# Fitting a helical minibinder to thiamine-monophosphate kinase

This site on thiamine-monophosphate kinase from Myxococcota poses a problem of mixed chemistry. Its strands carry greasy valines and leucines beside polar threonines, and the surrounding loops are dotted with acids. Covering nonpolar surface is generally favorable, but any polar group buried along with it needs a partner to replace water.

The target sequence: MKVPRGERQRSQHQGTRRRGTERAPRGSRSTPTEAELIGVLTREFASVDGAAHVALGIGDDAACVRFSGNLVVSVDGQIEGTHFRREWLGLDDVGYRSFQAAISDLAAMGASPVAAVAHLTLPERFSTAELRRLTRGQAEAAQATSCPVVGGNLSRGPELTVVTTVLGKATRCLSRSGARPGDELWLLGEVGLARAGLELLSASTPVRSVATRRAVSAWRRPRALLDAGRGLVGKAHACLDVSDGLARDARNLAVASGVRVEIHAEALGAALSIDLGKAARTLGVSPLWLACEGGEDYALLAAGPSRRRPAEAKVIGAVRAGDGAHWVEAGGSKPLTGGFDHFSGQ

The starting binder, 89 residues long: SDFFDRIRRRFLRRFDRRSRGFSPERRAVFRRILQSQFKFLSSIFMNNRSSGGSSDADIERFFSNFFDKFMRALENGNRSRIQFFSSFS

In silico complex, binder last:
Amino acid sequence: MKVPRGERQRSQHQGTRRRGTERAPRGSRSTPTEAELIGVLTREFASVDGAAHVALGIGDDAACVRFSGNLVVSVDGQIEGTHFRREWLGLDDVGYRSFQAAISDLAAMGASPVAAVAHLTLPERFSTAELRRLTRGQAEAAQATSCPVVGGNLSRGPELTVVTTVLGKATRCLSRSGARPGDELWLLGEVGLARAGLELLSASTPVRSVATRRAVSAWRRPRALLDAGRGLVGKAHACLDVSDGLARDARNLAVASGVRVEIHAEALGAALSIDLGKAARTLGVSPLWLACEGGEDYALLAAGPSRRRPAEAKVIGAVRAGDGAHWVEAGGSKPLTGGFDHFSGQ
Amino acid sequence: SDFFDRIRRRFLRRFDRRSRGFSPERRAVFRRILQSQFKFLSSIFMNNRSSGGSSDADIERFFSNFFDKFMRALENGNRSRIQFFSSFS
């Protein structure tokens, strides 16, 4: 079993971490060796389903992956202090969300996962117990998506960092280009709850209701819509995941396809969950704002003809000739250029 | 090999140009990650070339797309938290 050799972190007695009074950090003299950390990764990843695509496993300088069809790649980075703070979630949640965020792009492409590699940068005092929690979360997501972790790298660095690269296969890829005038705009999955969860966690708001627990869970443990994405192949003309919020992702769809994309306010409002409405009320914000500006939902936004609409899709707008994303309501339409004034009447 | 080395060097130079805003420690870590990922992805193409695989241009597009996603993944902080711009001016 090996870790790729390029650069090894030196695990050193960092001027001992014991303070004279009452330090109990495990890490001063017992900072885990690279071999101990690799052992944790190997044990946690060993039995994840999907290994049928894998010729070699963890422990070689490189993994060998067999596949046929189109190779698809996605990558996600989760950096402490930038993407999350450890008071907002457990380390198992960090591992789970980082993996699912990477998988979501495969879902948007209509692909099936094949394999993943994970690069972990660990702070000096990060313990084997902490790594076990993190990698257990990664393994849970890998199991849920049938996407084994087949390689990776470990290093020491100033911030906990998880970079996940996932590979998938597809016989025909969906892309964000290809929407046509006359298409419906489809939402698959839910939008807004993840942002509500982040707002609750950032404000240290008590999480005591079903709605607020669902919001926090949506942020901590998103689920990529792999089945829904594959189901769009042959039905949708264009697809992308909702990671930056509906407003920005609708603009991305419009630009990539060279069309006008309309979000219809009443249709979107009808598509939002009751629990989003309750969480929004607790936060004192608009549920439409959470859906459009929130992000990290990992839902799917797609365009396609009404005759091919999947049963689980909600129609939230339309595609027209023209350009840009637009907010359409009873009083008229306006460009989706960002800002709160689109939603301030909620 | 020489083809993949050329790709790796090109995108490492692009990384060096686009990462000037990172701290030196962060740049070193991310640069090492990028090198490791290129090694892994290159091995996949090497192992699957026997059946008339992808053209050099297709492979270059793949790595270009990967690089763009990699940089976006590292540059996008808590953008979805609405306070994308937190206290620096």

Every structure and binding outcome here is computed, not measured. Each variant adds script-chosen mutations to the current lead, the best binder so far, and is compared with it.

## 1. What comes of asparagine in place of Gln37, glutamate in place of Ser51 and tryptophan in place of Phe66?

The predicted effect is strongly positive, and this variant becomes the current lead. On helix 3, Trp66 still covers the target's Val73 and Val75, while its ring NH adds a hydrogen bond to Thr165. On helix 2, Asn37 keeps glutamine's bond to target Thr165 and adds one to His119. Position 51 has no lasting partner before or after. Satisfying polar groups among the greasy ones plausibly helps, although the binder also shifts and no single mutation can take the credit.

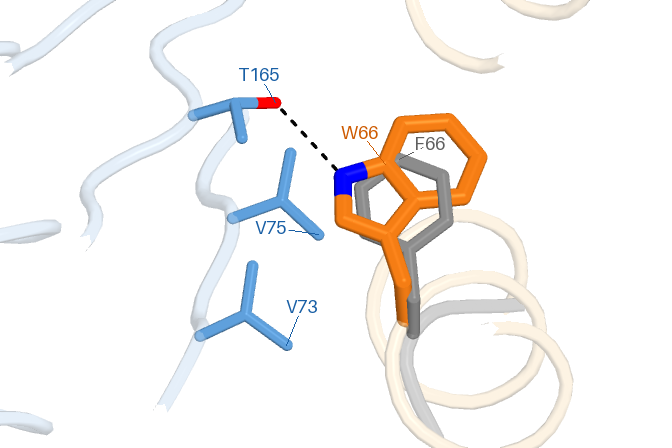
Tryptophan (orange) in place of Phe66 (gray), with target Val73, Val75 and Thr165 (blue). Here and below, any dashes link polar atoms that lie close in one sampled model; some don't hold up in repeat predictions, and the text doesn't count them.

## 2. What about proline in place of Phe30 and methionine in place of Phe88?

This pair is predicted to weaken binding greatly and is dropped. In the lead, Phe30 rests on target Ile79 and the loop residue Phe88 on target Ser202; the variant cannot be placed reliably at all. Proline lacks a backbone NH and may disrupt helix 2.

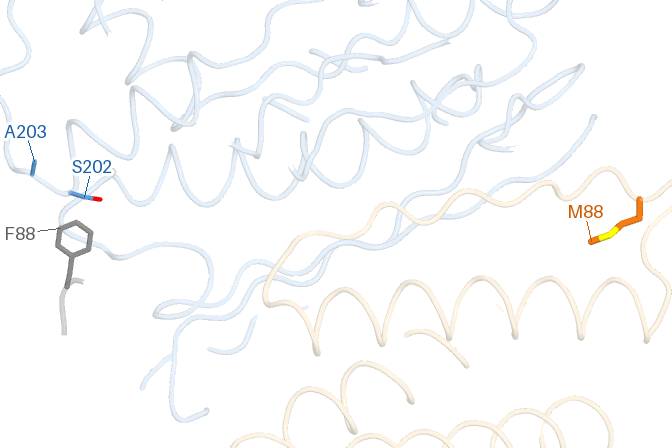
Methionine in place of Phe88, overlaid on the earlier pose, near target Ser202 and Ala203.

## 3. How do phenylalanine in place of Ile44 and leucine in place of Phe62 fare?

Together they are predicted to boost binding, and both are kept. On helix 2, Ile44 meets the target's Phe67 and Leu167, whereas the broader ring also reaches Val65 and Leu71. On helix 3, Leu62 keeps target Leu71 but loses Val73. As the binder shifts, its Phe45 and Asn48 gain contacts too. Fuller coverage of this hydrophobic patch is a likely explanation.

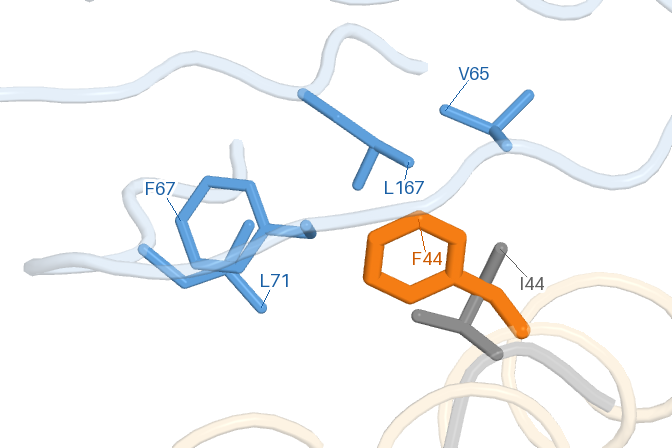
Phenylalanine in place of Ile44, with target Val65, Phe67, Leu71 and Leu167.

## 4. What follows from glutamine in place of Phe30, leucine in place of Ile33 and methionine in place of Asn47?

These helix 2 mutations are predicted to diminish binding sharply, so the lead stands. Phe30 lies against target Ile79 and Thr161, but glutamine only grazes Thr121 and Thr161. Leu33 preserves contact with target His119 and Val163, and Met47 sits more firmly on target Cys64. The missing ring is the main suspect, though the binder also moves.

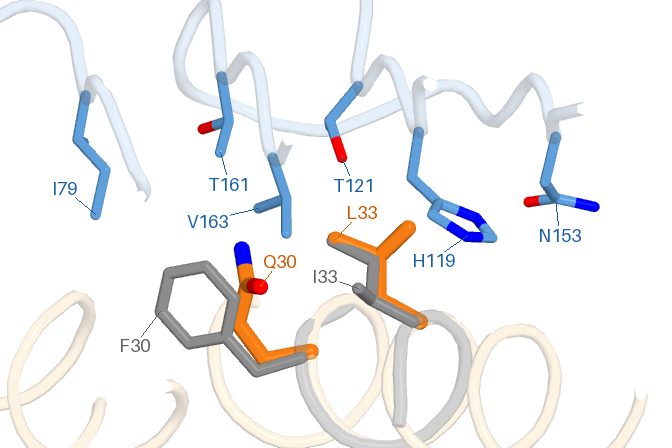
Leucine in place of Ile33 and glutamine in place of Phe30, with target Ile79, His119, Thr161 and Val163.

## 5. What happens with leucine in place of Phe30 and tyrosine in place of Phe84?

The predicted effect is negative, and neither is kept. Leu30 loses target Ile79 and Thr161. On helix 4, Tyr84 retains target Arg195, adding a hydrogen bond to it and contact with Leu198. That these gains fall short suggests position 30 needs an aromatic ring's reach as well as its greasiness.

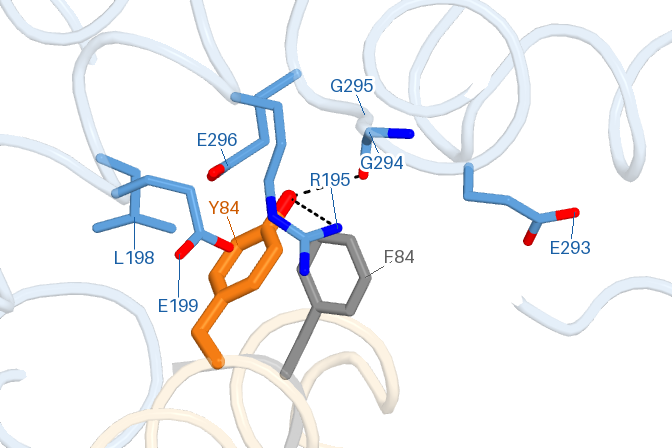
Tyrosine in place of Phe84, with target Arg195 and Leu198.

## 6. What of serine in place of Gly77, alanine in place of Phe84 and serine in place of Phe88?

Predicted binding is about the same, and the lead stays. Ala84 gives up target Arg195, while the loop serines only brush the target. The binder shifts and its Asn48 loses its hydrogen bonds to the target backbone, so neither those bonds nor the two rings appear essential.

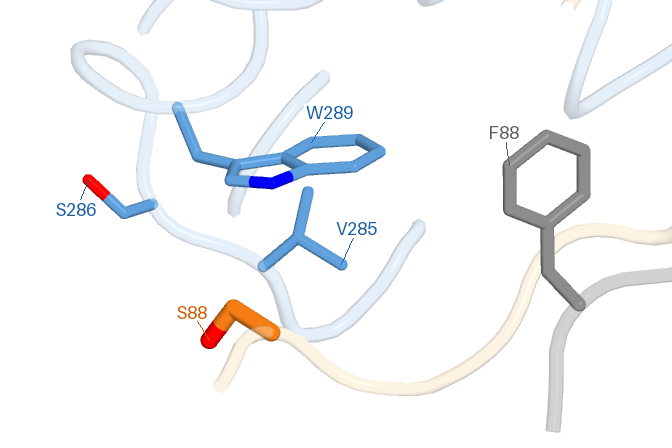
Serine in place of Phe88, with the old binder overlaid on the new pose, near target Val285 and Trp289.

## 7. How about phenylalanine in place of Asn48 and lysine in place of Trp66?

The predicted effect is strongly negative, and the variant is discarded. In the lead, Asn48 bonds to the backbone of target Val65 and Phe67, and Trp66 covers target Val73 and Val75. The variant yields no trustworthy arrangement. Burying lysine's charge against valines is probably costly, though a bulky Phe48 may contribute.

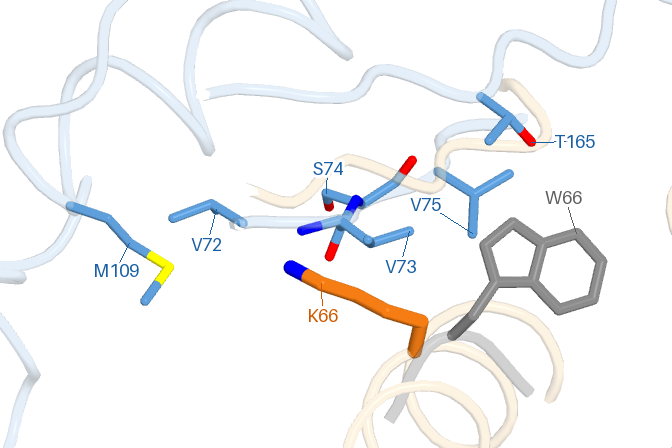
Lysine in place of Trp66, overlaid on the earlier pose, with target Val73, Val75 and Thr165.

## 8. What do lysine in place of Arg81 and lysine in place of Phe88 do?

They leave predicted binding essentially unchanged and are not adopted. On helix 4, either side chain at 81 merely skims target Asp244, and position 88 has no stable partner in either design. Both seem peripheral here, even though the binder moves.

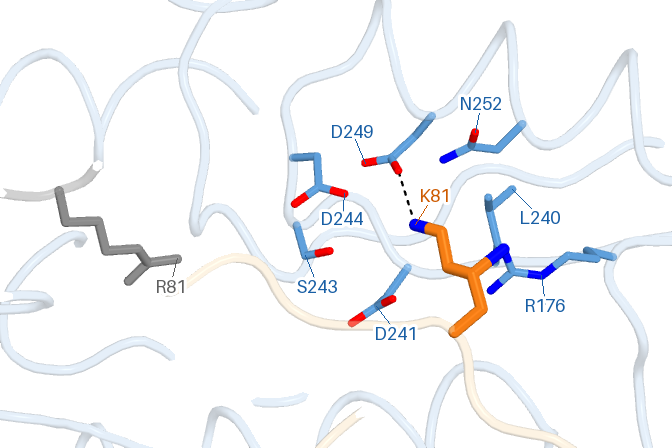
Lysine in place of Arg81, with the old binder overlaid on the new pose, near target Ser243 and Asp244.

## 9. What comes of glutamate in place of Arg26, tyrosine in place of Phe84 and glutamine in place of Phe85?

This set is predicted to weaken binding severely, leaving the lead as it is. Arg26, on helix 2, forms a salt bridge with target Glu159 and a hydrogen bond with Thr82. Glutamate loses both and sets acid beside acid. On helix 4, Tyr84 loosens from target Arg195, and Gln85 keeps target Trp88 but loses Thr82 and His83. Repulsion and lost packing probably compound each other.

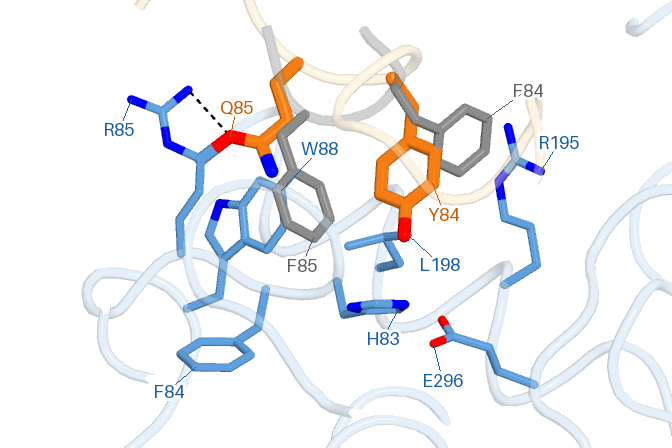
Glutamine in place of Phe85 and tyrosine in place of Phe84, with the old binder overlaid on the new pose, near target His83, Trp88 and Arg195.

## 10. What happens with valine in place of Gly52 and isoleucine in place of Ala73?

The pair is predicted to strengthen binding and gives a new current lead. On helix 2, Val52 meets target Phe67 where glycine has no lasting contact. On helix 3, Ala73 only grazes the target, whereas isoleucine settles against its Asp76 and Gly77. Either or both of the larger side chains may be filling spare room.

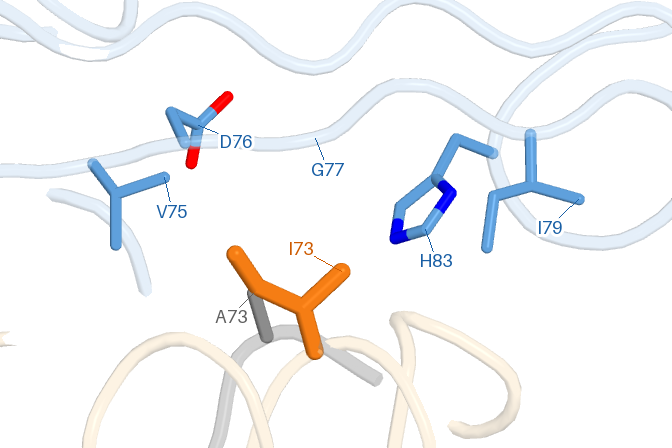
Isoleucine in place of Ala73, with target Asp76, Gly77 and His83.

## 11. How do leucine in place of Phe40 and leucine in place of Asn48 fare?

These helix 2 mutations are predicted to diminish binding and are set aside. Phe40 spans target Val65, Val117, Val150 and Leu167, of which leucine holds only Val117. In the shifted complex, Leu48 trades its backbone bonds and contact with target Phe67 for target Val54. Since variant 6 loses those bonds without net cost, thinner packing seems the likelier cause.

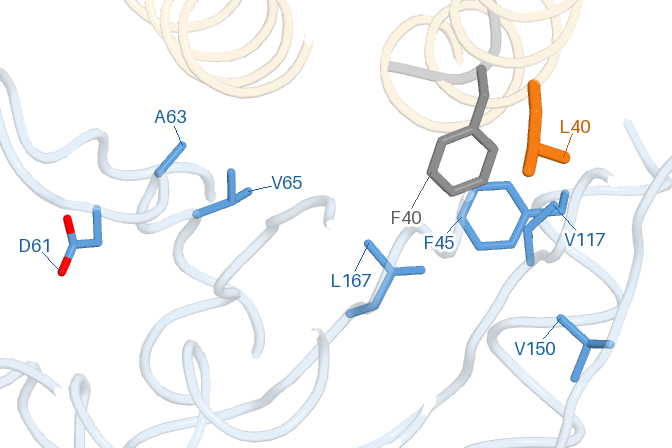
Leucine in place of Phe40, with target Val65, Val117, Val150 and Leu167.

## 12. What about glycine in place of Val29, lysine in place of Asn76 and asparagine in place of Arg81?

The predicted effect is roughly neutral, so the lead remains. Gly29, on helix 2, loses target Thr121, and Lys76, on helix 3, gains only a glancing contact with target Asp244. Asn81 drops the salt bridge that arginine makes to target Glu296 in this lead. These contacts apparently matter little.

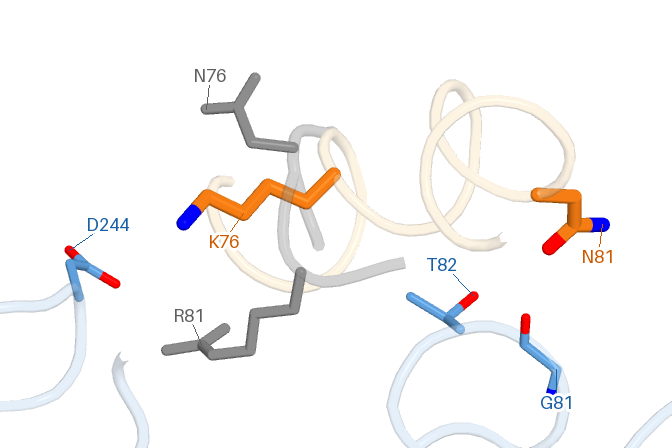
Asparagine in place of Arg81 and lysine in place of Asn76, with the old binder overlaid on the new pose, near target Gly81, Thr82 and Asp244.

## 13. What follows from glutamine in place of Arg32 and asparagine in place of Arg81?

Predicted binding hardly moves, and neither is retained. Position 32, on helix 2, only skims target Ser155 either way, and the bridge to target Glu296 goes again. The binder's Ser36 and Asn37 also lose their bonds to target His119, perhaps offset by a new one from Ser36 to target Asn153.

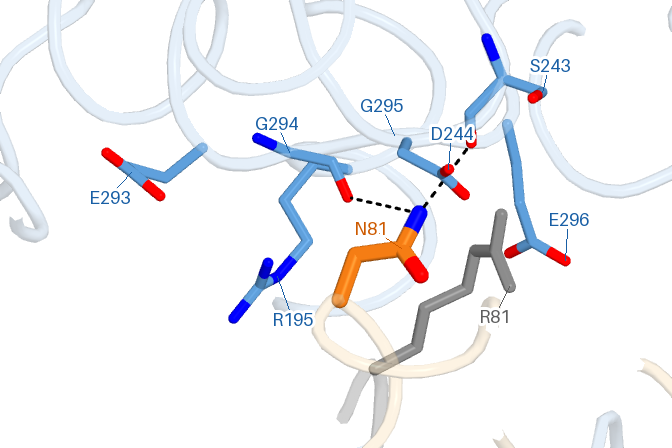
Asparagine in place of Arg81, with target Asp244 and Glu296.

## 14. What of tyrosine in place of Phe40, glycine in place of Glu51 and threonine in place of Ile82?

No clear change in binding is predicted, and the lead holds. As the binder shifts, Tyr40 keeps target Val117 but swaps its other neighbors, hydrogen bonding to the backbone of target Gly57 and Gly152. Gly51 loses target Ser68, and Thr82 on helix 4 loses the target's own Thr82. Tyrosine's new contacts may balance the losses.

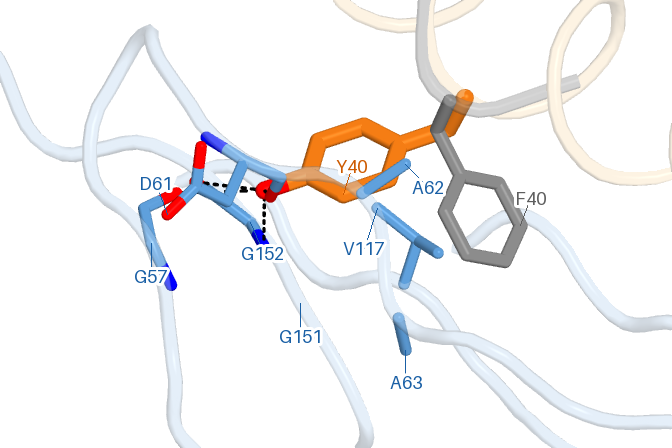
Tyrosine in place of Phe40, with target Gly57, Val117 and Gly152.

## 15. How about glutamine in place of Glu25, glutamine in place of Lys39 and arginine in place of Lys69?

The predicted effect is about neutral, and none is carried forward. On helix 2, Gln25 still rests on target Pro158, while Gln39 loses a salt bridge to target Asp61. On helix 3, Arg69 preserves lysine's links to target Ser74 and Asp105. It gains a bond to the backbone of target Val75 but approaches the target's like-charged Arg176, effects that may cancel.

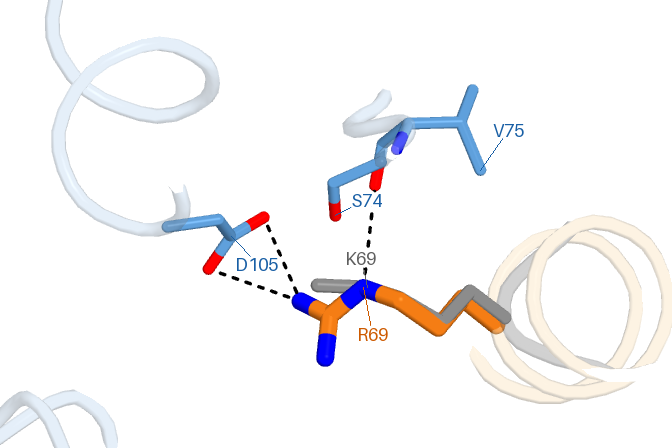
Arginine in place of Lys69, with target Ser74, Val75 and Asp105.

## What this target wants from a binder

The best design is variant 10, which also carries the mutations of variants 1 and 3 and is predicted to bind far more strongly than the start.

Its sequence: SDFFDRIRRRFLRRFDRRSRGFSPERRAVFRRILQSNFKFLSSFFMNNRSEVGSSDADIERLFSNWFDKFMRILENGNRSRIQFFSSFS

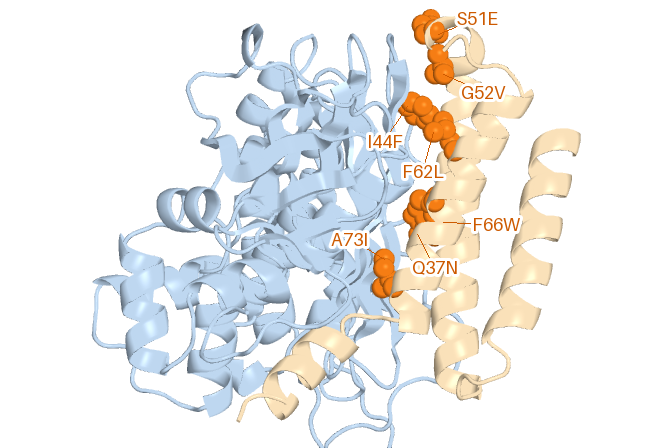
The final complex, with the target pale blue, the binder pale orange and side chains that differ from the start as orange spheres.

The predictions favor a broad hydrophobic face on helices 2 and 3, although mutations always come in groups, so individual roles are inferred. Aromatic rings appear to carry it: Phe30 on target Ile79, Phe40 and Phe44 around target Val65 and Leu167, and Trp66 on target Val75. Tyrosine looks tolerable at 40, and branched nonpolar side chains suit 52 and 73.

Favored polar groups match their neighbors. Asn37 and Trp66 hydrogen bond to target Thr165, and positive charges at 26 and 69 face target Glu159 and Asp105. Binder positions 32, 81 and 88 seem more permissive.

The predictions argue against proline within helix 2, smaller nonaromatic residues at 30 or 40, lysine at 66 and an acid at 26.